Engineer: The target is a RES domain-containing protein: MSLSLWRISKRKYADTAFSGEGARRVGGRWNSRGQGMVYTSGTLSLAALEVFVHMEVEDVATMLAYIRVDVPTEVEIEYLEVAQLPPDWRNIPAPAILATMGDRWFRSGSTAILAVPSVVIPMELNYLINPSHPDFVRLAIESPQPFELDPRLWKS

The starting design is an 88-residue minibinder: SLEERLKWAFNAALHLLGQTPSDQGPDEDHIDLFESVKKKGGEKFLKELLKFFEENGYNPDQKPEDVGKENFNELKKKLIEFLKDFAQ

The predicted pose of the binder on its target:
Amino acid sequence: MSLSLWRISKRKYADTAFSGEGARRVGGRWNSRGQGMVYTSGTLSLAALEVFVHMEVEDVATMLAYIRVDVPTEVEIEYLEVAQLPPDWRNIPAPAILATMGDRWFRSGSTAILAVPSVVIPMELNYLINPSHPDFVRLAIESPQPFELDPRLWKS
Amino acid sequence: SLEERLKWAFNAALHLLGQTPSDQGPDEDHIDLFESVKKKGGEKFLKELLKFFEENGYNPDQKPEDVGKENFNELKKKLIEFLKDFAQ
């Protein structure tokens, strides 16, 4: 069965959303600065939640895009289990070991994709993509499409 | 030294911008703003950034990655507003 992954970005960055540049420039929960991986979610609804938890009411006018990625069955995916994570893995800010784990996977070149538990919905998965891995070209990355969060999310 | 304190402020800001409550990665608008302001303001910007952290109770005796641990969302929001104000 094929897998679809989802990334939501601001429209102005949508054409470079799979370059890994944002993560490379400042790092993230699962990567140190310099490691240009791409963050996606296993469902569009999870991607939307992941974006929404960062947003303030002042961000309501932000123009977003969603991008679908279809992952062929021949592309291998590595999985990180919650049991492998420190007890405080959901902390904000994240414990440094998470970035170490993501960096190790990224540098190893073992797979194009690493599945990690979502900090927002821990029973679901986010997927890290290495755009430098040979299997990256096998991913079917669709054109960005307009995305709007339901305005009722902004109820006071 | 001043140079060491300015480097500390730069690294503390980068740390805050790279930490997100979720796994969608950093906000590229915030990264672009930070880099633009640093390029435009140079050392003057870094001095103001250091002052920003000191006014919020943080100083170079702390590790950059420890800045904002207890008030991350609030401090990051203040940092973004500071960057926007400096850009004007």

How does it sit on the target?

Analyst: All structures and binding effects here are model predictions, not experimental findings. A binder loop between the first two helices lies along the target. Its Asp23 forms a salt bridge with target Arg29 and hydrogen bonds with target Trp30 and Asn126, while binder Ser22 and Gln24 rest against target Glu50. The binder's acidic second helix faces target Lys10, Lys12, Tyr13 and Arg25. Binder Leu14 meets target Arg33, and binder Phe72 meets target Ile92.

Engineer: Quick check on the binder mutations Gly18His, Asp23Lys and Gln24Tyr: gain, loss, or wash?

Analyst: A large predicted loss. The mutant has no reliable placement, so its contacts are unknown. Lysine puts a positive charge where aspartate paired with target Arg29, and histidine and tyrosine add bulk, but their effects cannot be separated.

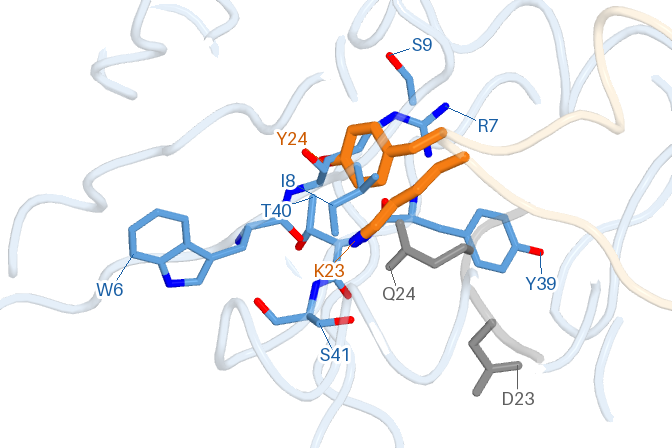
Gln24Tyr and Asp23Lys overlaid on the starting pose near target Arg7, Tyr39 and Ser41, with old side chains gray, new ones orange and target residues blue. Throughout, dashed lines are the polar contacts of just the one model drawn; a bond that most other predictions lack is treated as absent in the text.

Engineer: Is Leu14Ile with Gln24Ile expected to keep, gain or lose binding?

Analyst: It is expected to gain, and becomes the running best. Binder residue 14 shifts from target Arg33 to Val26. Binder Ile24 gives up glutamine's hydrogen bonds to target Arg7, Ile8 and Ser41 but stays against Glu50 and Val51, while binder Asp23 adds a bond to the backbone of target Val119. Nonpolar contact with the valines may outweigh the lost bonds, though neither mutation is isolated.

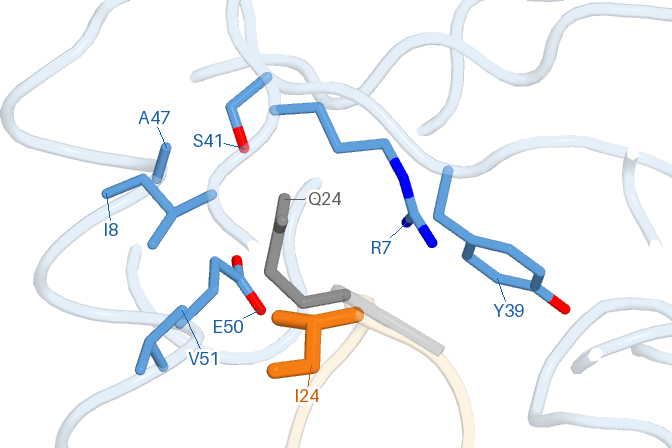
Gln24Ile among target Arg7, Ser41, Glu50 and Val51.

Engineer: Should Asp23Ser, Gly25Pro and Asp32Glu together be considered a gain-of-binding mutant?

Analyst: No, it is predicted to lose binding. Binder Pro25 now leans on target Tyr39, but binder Ser23 lacks the links to target Arg29 and Trp30, and binder Glu32 drops a hydrogen bond to target Tyr13. A neutral serine cannot replace a salt bridge, which is one plausible cost.

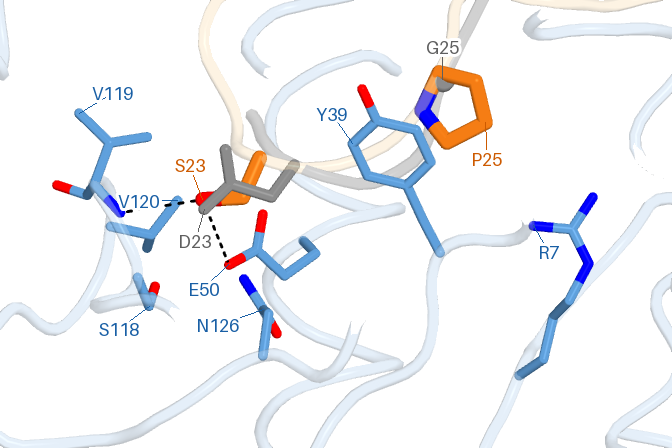
Asp23Ser and Gly25Pro near target Tyr39, Glu50 and Asn126.

Engineer: Would Gln19Glu, Ser22Asp and Lys76Ser compromise the binder's hold?

Analyst: Yes, severely in the prediction, with no dependable bound arrangement. Binder Ser22 had bonded to the backbone of target Glu50, so an aspartate there may be repelled by that glutamate. Binder Gln19's contacts with target Pro93 and Ala94 are also at risk, whereas binder Lys76 only grazed target His54.

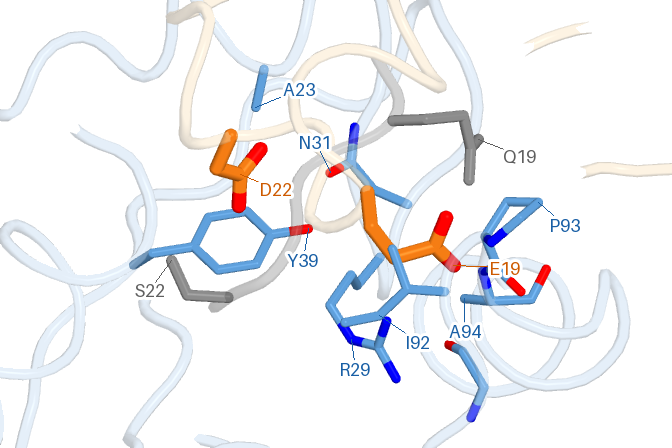
Ser22Asp and Gln19Glu overlaid on the running best's pose, with target Arg29, Pro93 and Ala94.

Engineer: Does Ser22Asp with Ile24Val and Asp29Gly strengthen the hold?

Analyst: No, predicted binding gets far weaker, and the placement is again uncertain. Valine shortens a packing side chain, and glycine removes the carboxylate that paired with target Lys10 and Lys12. Ser22Asp is shared with the previous mutant, which makes it a suspect without proving the case.

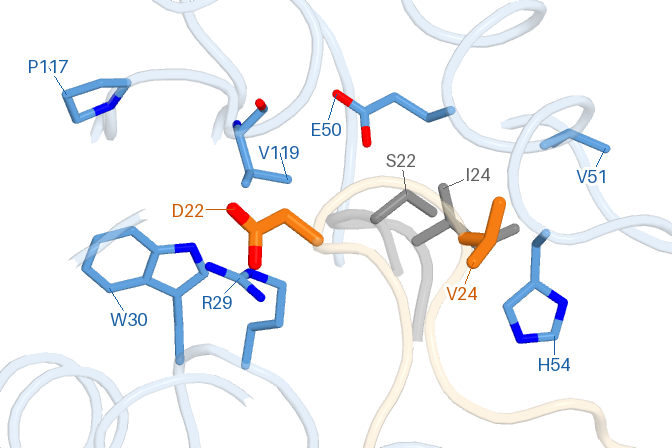
Ser22Asp and Ile24Val overlaid on the running best's pose, near target Glu50, Val51 and His54.

Engineer: How does the Pro21Arg, Asp23Leu and Asp29Gly mutant stack up against the running best?

Analyst: Far behind it in the model, which cannot settle on a complex. Binder Pro21 had rested on target His54 and Ile92, and both aspartates had salt bridges. Leucine can make none of binder Asp23's side-chain hydrogen bonds, so it probably suits that polar site poorly.

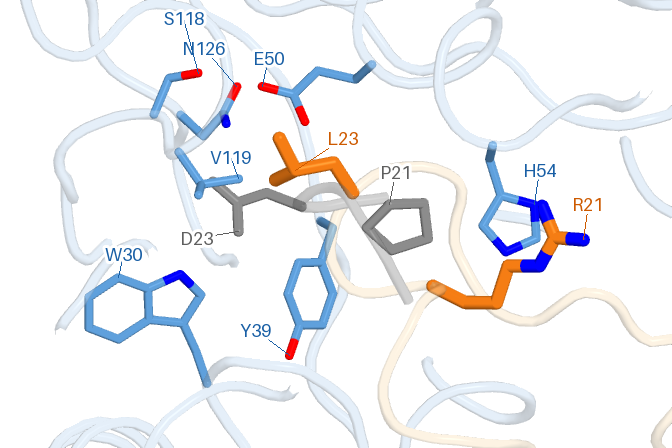
Asp23Leu and Pro21Arg overlaid on the running best's pose, near target Trp30, His54 and Asn126.

Engineer: Glu28Ile plus Asp32Glu: gain, loss, or wash?

Analyst: A predicted loss. Binder Ile28 still touches target Tyr13, and binder Glu32 keeps the salt bridge to target Arg25. However, that tyrosine loses its backbone hydrogen bonds from binder residues 28 and 29 and its contact with residue 32. Isoleucine branches close to the backbone and may disturb the start of the helix.

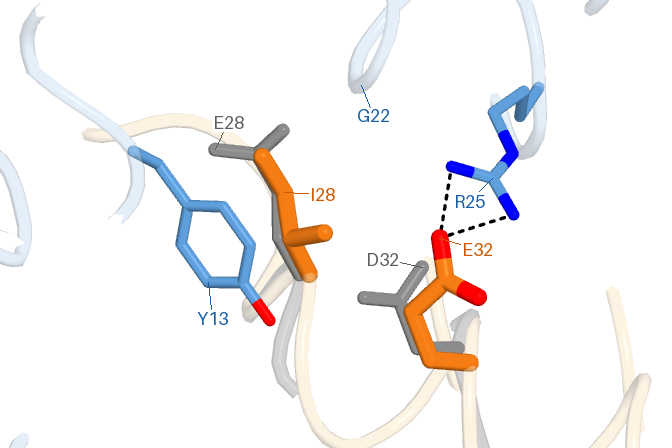
Glu28Ile and Asp32Glu beside target Tyr13, Gly22 and Arg25.

Engineer: Should I expect Leu17Ile with Asp23Tyr to keep, gain or lose binding?

Analyst: Expect it to lose a great deal. Binder Tyr23 hydrogen bonds to target Arg29 and lies against Tyr39, but the salt bridge and the bonds to target Trp30 and Asn126 vanish. Binder Ile17 also draws back from target Val26. Added packing apparently cannot make up for these losses.

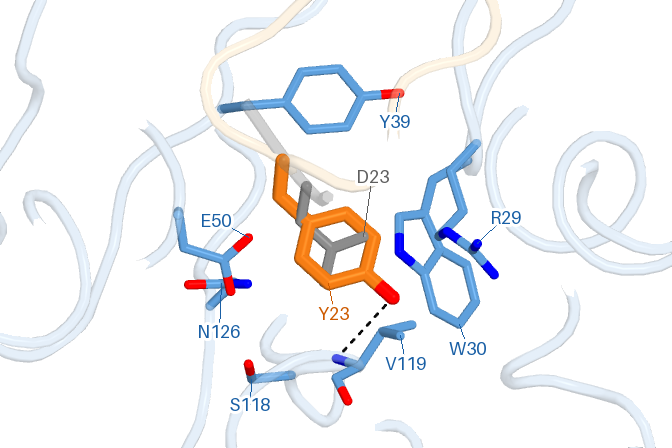
Asp23Tyr among target Arg29, Trp30, Tyr39 and Asn126.

Engineer: Does Ser22Glu with Glu28Phe count as a gain-of-binding mutant?

Analyst: No, computed binding falls sharply, leaving no trustworthy structure. Once more an acid replaces the serine beside target Glu50, consistent with repulsion or crowding. The phenylalanine could also upset the contact with target Tyr13.

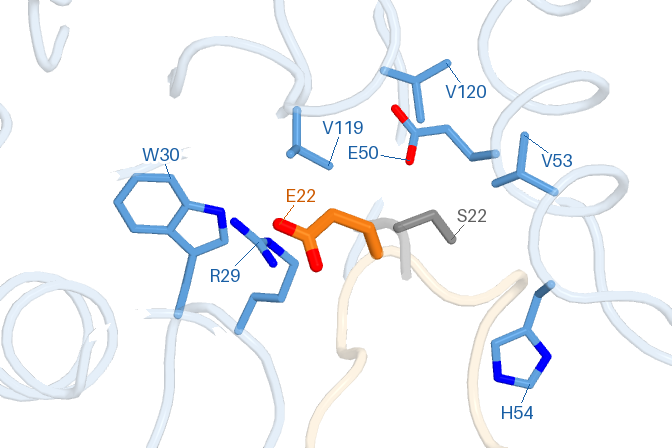
Ser22Glu overlaid on the running best's pose, near target Glu50, Val53 and His54.

Engineer: Would Asp29Gly with Asp32Glu compromise the hold?

Analyst: Unlikely; the predicted hold stays about the same, and the running best stands. Binder Gly29 loses the salt bridges to target Lys10 and Lys12, and binder residues 32 and 35 lose theirs to target Arg25, while binder Glu28 gains one with target Arg7. These pairings seem dispensable or replaceable, which points toward the accompanying mutations in earlier mutants carrying either change.

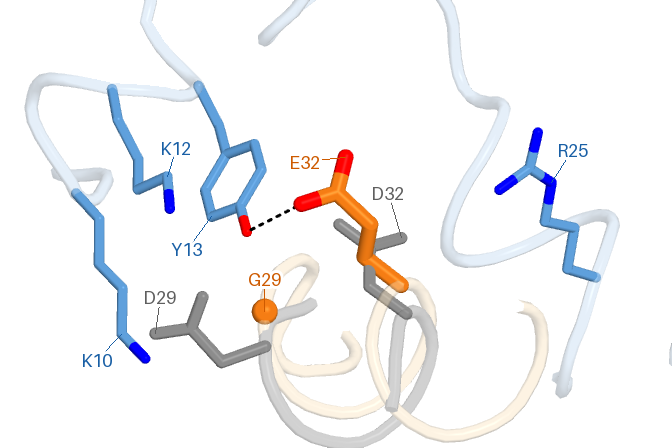
Asp29Gly and Asp32Glu near target Lys10, Lys12, Tyr13 and Arg25.

Engineer: Does Ile14Tyr with Gln19Asn strengthen binding?

Analyst: No, modelled binding gets much weaker. Binder Tyr14 keeps target Val26 and adds Arg33, while binder Asn19 retains the contacts with target Pro93 and Ala94. The contacts do not explain this result.

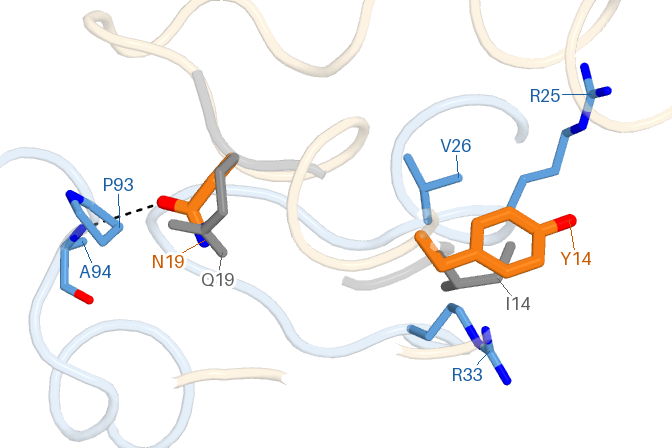
Ile14Tyr and Gln19Asn with target Val26, Arg33, Pro93 and Ala94.

Engineer: How does Glu28Met with Phe72Ile and Asn73Phe compare with the running best?

Analyst: Ahead of it in predicted binding, so all three are carried forward. Binder Met28 lies against target Tyr13, without the former backbone hydrogen bond. Binder residue 72 leaves target Ile92 and Pro93, and binder Phe73 takes over the Ile92 contact. Flexible, nonpolar methionine often suits an aromatic ring, but the relocated phenylalanine could equally be responsible.

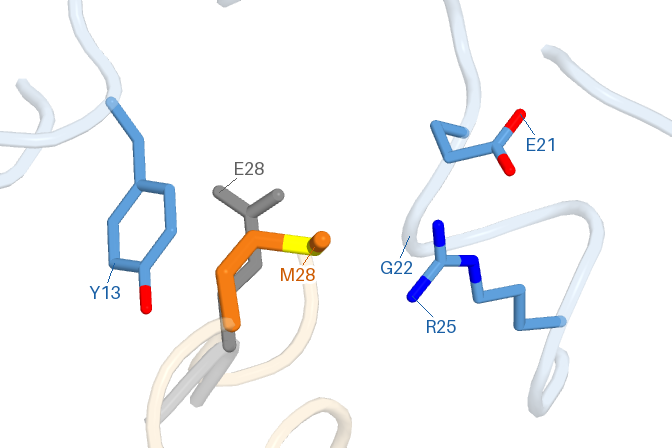
Glu28Met beside target Tyr13, Gly22 and Arg25.

Engineer: Gly18Leu and Asp27Tyr: gain, loss, or wash?

Analyst: A large computed loss, with no convincing docked position. Binder Gly18 sat just off target Val26, Gly27 and Gly28, where leucine may not fit. Tyrosine also removes the charge that paired binder Asp27 with target Lys10.

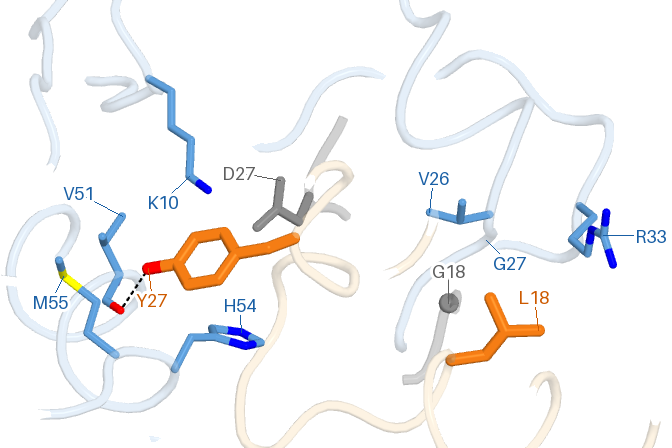
Asp27Tyr and Gly18Leu with target Lys10, Val26, Gly27 and His54.

Engineer: Is the Phe10Glu, Ala13Leu and Ser36Lys mutant expected to keep, gain or lose binding?

Analyst: It is expected to gain, and becomes the running best. None of the new side chains contacts the target steadily. Binder Phe10's packing against target Arg33 goes, and binder Asn11 now hydrogen bonds to that arginine. A favorable charge nearby or steadier helices might help, but the contacts offer only a partial explanation.

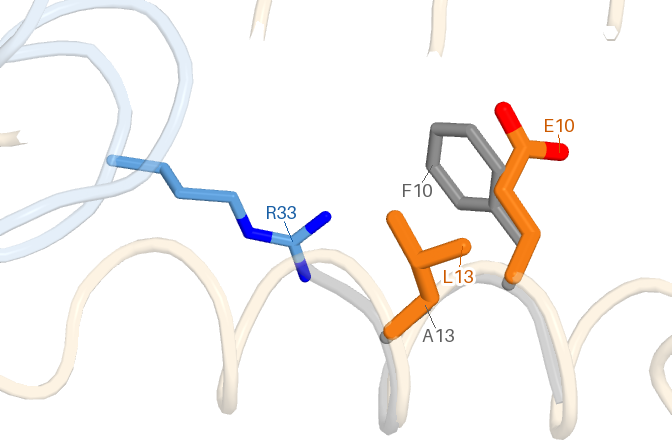
Phe10Glu and Ala13Leu with target Arg33.

Engineer: Is Gly18Ala with Asp23Ser and Ile24Gln a gain-of-binding mutant?

Analyst: No, it loses binding in the prediction. Binder Ala18 settles against target Val26 and Gly27, and binder Gln24 recovers its bonds to target Arg7, Ile8 and Ser41 while leaving Glu50 and His54. Binder Ser23 again lacks the links to target Arg29 and Trp30, suggesting that extra hydrogen bonds elsewhere do not replace them.

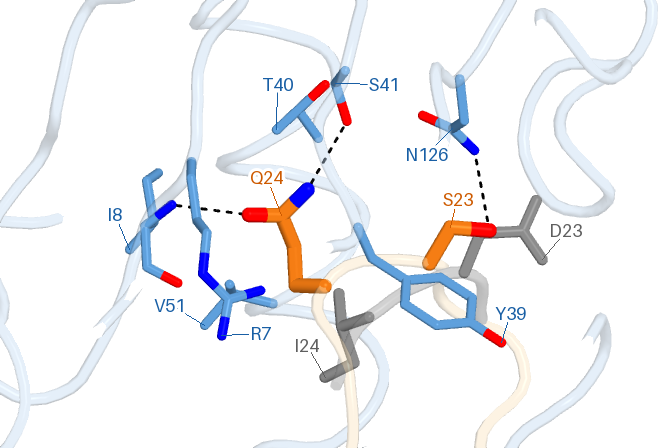
Asp23Ser and Ile24Gln among target Arg7, Tyr39, Ser41 and Asn126.

Engineer: Would Ile24Pro with Met28Val compromise the hold?

Analyst: Yes, the modelled hold is far weaker. Both new residues keep their predecessors' packing partners, yet binder Asp23 loses its bond to target Val119 and its packing against Asn126, and binder Asn11 releases target Arg33. Proline may distort the loop, or valine may sit poorly in the helix, as isoleucine perhaps did.

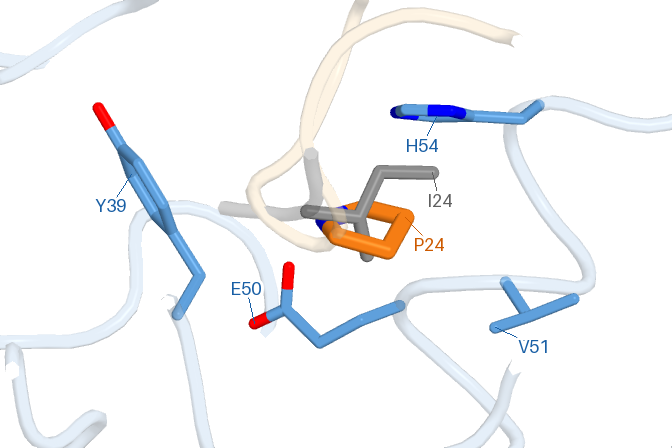
Ile24Pro beside target Glu50, Val51 and His54.

Engineer: Do Ile14Trp, Asp23Asn and Asp27Trp strengthen binding?

Analyst: No, predicted binding gets far weaker. Binder Asn23 has nearly aspartate's shape but no charge, and loses the links to target Arg29 and Trp30. Binder Trp27 trades the salt bridge with target Lys10 for packing against Lys10 and His54, while binder Trp14 keeps the same partners. The lost charges are a plausible cause, though bulk may contribute.

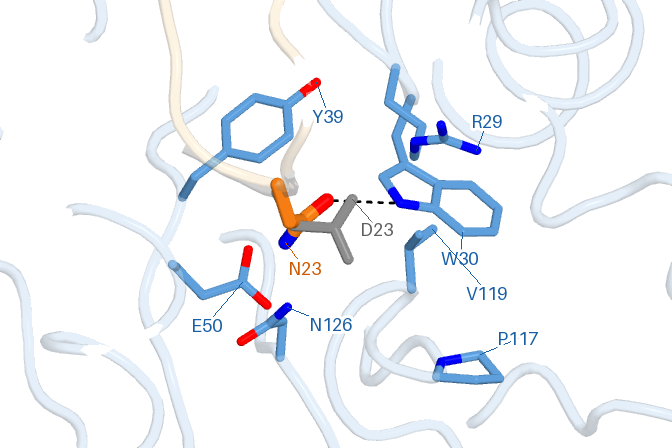
Asp23Asn among target Arg29, Trp30, Tyr39 and Asn126.

Engineer: How does Pro21Asp with Ile24Val and Pro26Ala stack up against the running best?

Analyst: Roughly level in predicted binding, so it is not carried forward. Binder Asp21 keeps target His54 and swaps Val53 for Ile92. Binder Val24 still meets target Val51 and His54, while binder Ala26 retains only target Gly22. Neither proline appears essential in this combination.

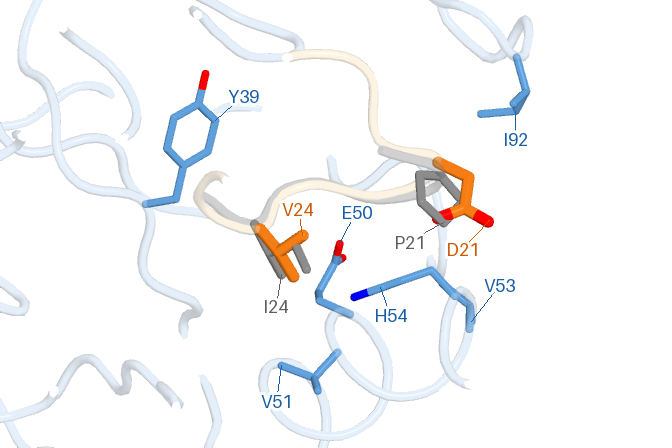
Pro21Asp and Ile24Val near target Val51, Val53, His54 and Ile92.

Engineer: Which design is best overall?

Analyst: The one carrying Phe10Glu, Ala13Leu, Leu14Ile, Gln24Ile, Glu28Met, Ser36Lys, Phe72Ile and Asn73Phe. It is predicted to bind far better than the start, with a confidently modelled interface. Its sequence is: SLEERLKWAENALIHLLGQTPSDIGPDMDHIDLFEKVKKKGGEKFLKELLKFFEENGYNPDQKPEDVGKENIFELKKKLIEFLKDFAQ

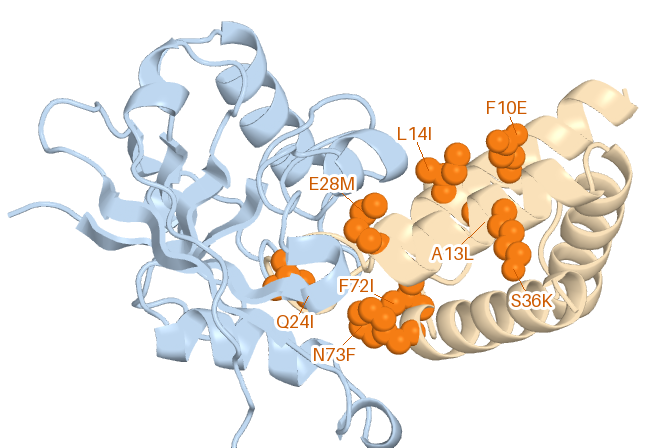
The final complex, with the target pale blue, the binder pale orange and side chains that differ from the start as orange spheres.

Engineer: What does this target want from a binder?

Analyst: Because the mutations come in groups, each preference is an inference. The predictions most consistently favor aspartate at binder position 23, engaging target Arg29, Trp30 and Asn126; every mutant replacing it falls behind. Beside it, they favor serine at 22 and a branched nonpolar residue at 24, isoleucine or perhaps valine, against target Val51 and His54.

Farther out, they favor binder Ile14 on target Val26, binder Asp27 paired with target Lys10, binder Met28 on target Tyr13 and binder Phe73 on target Ile92. Binder positions 21, 26, 29 and 32 look more tolerant. The predictions argue against acids at 22, bulky residues at 18, aromatics at 14 or 27, proline at 24, and valine, isoleucine or phenylalanine at 28.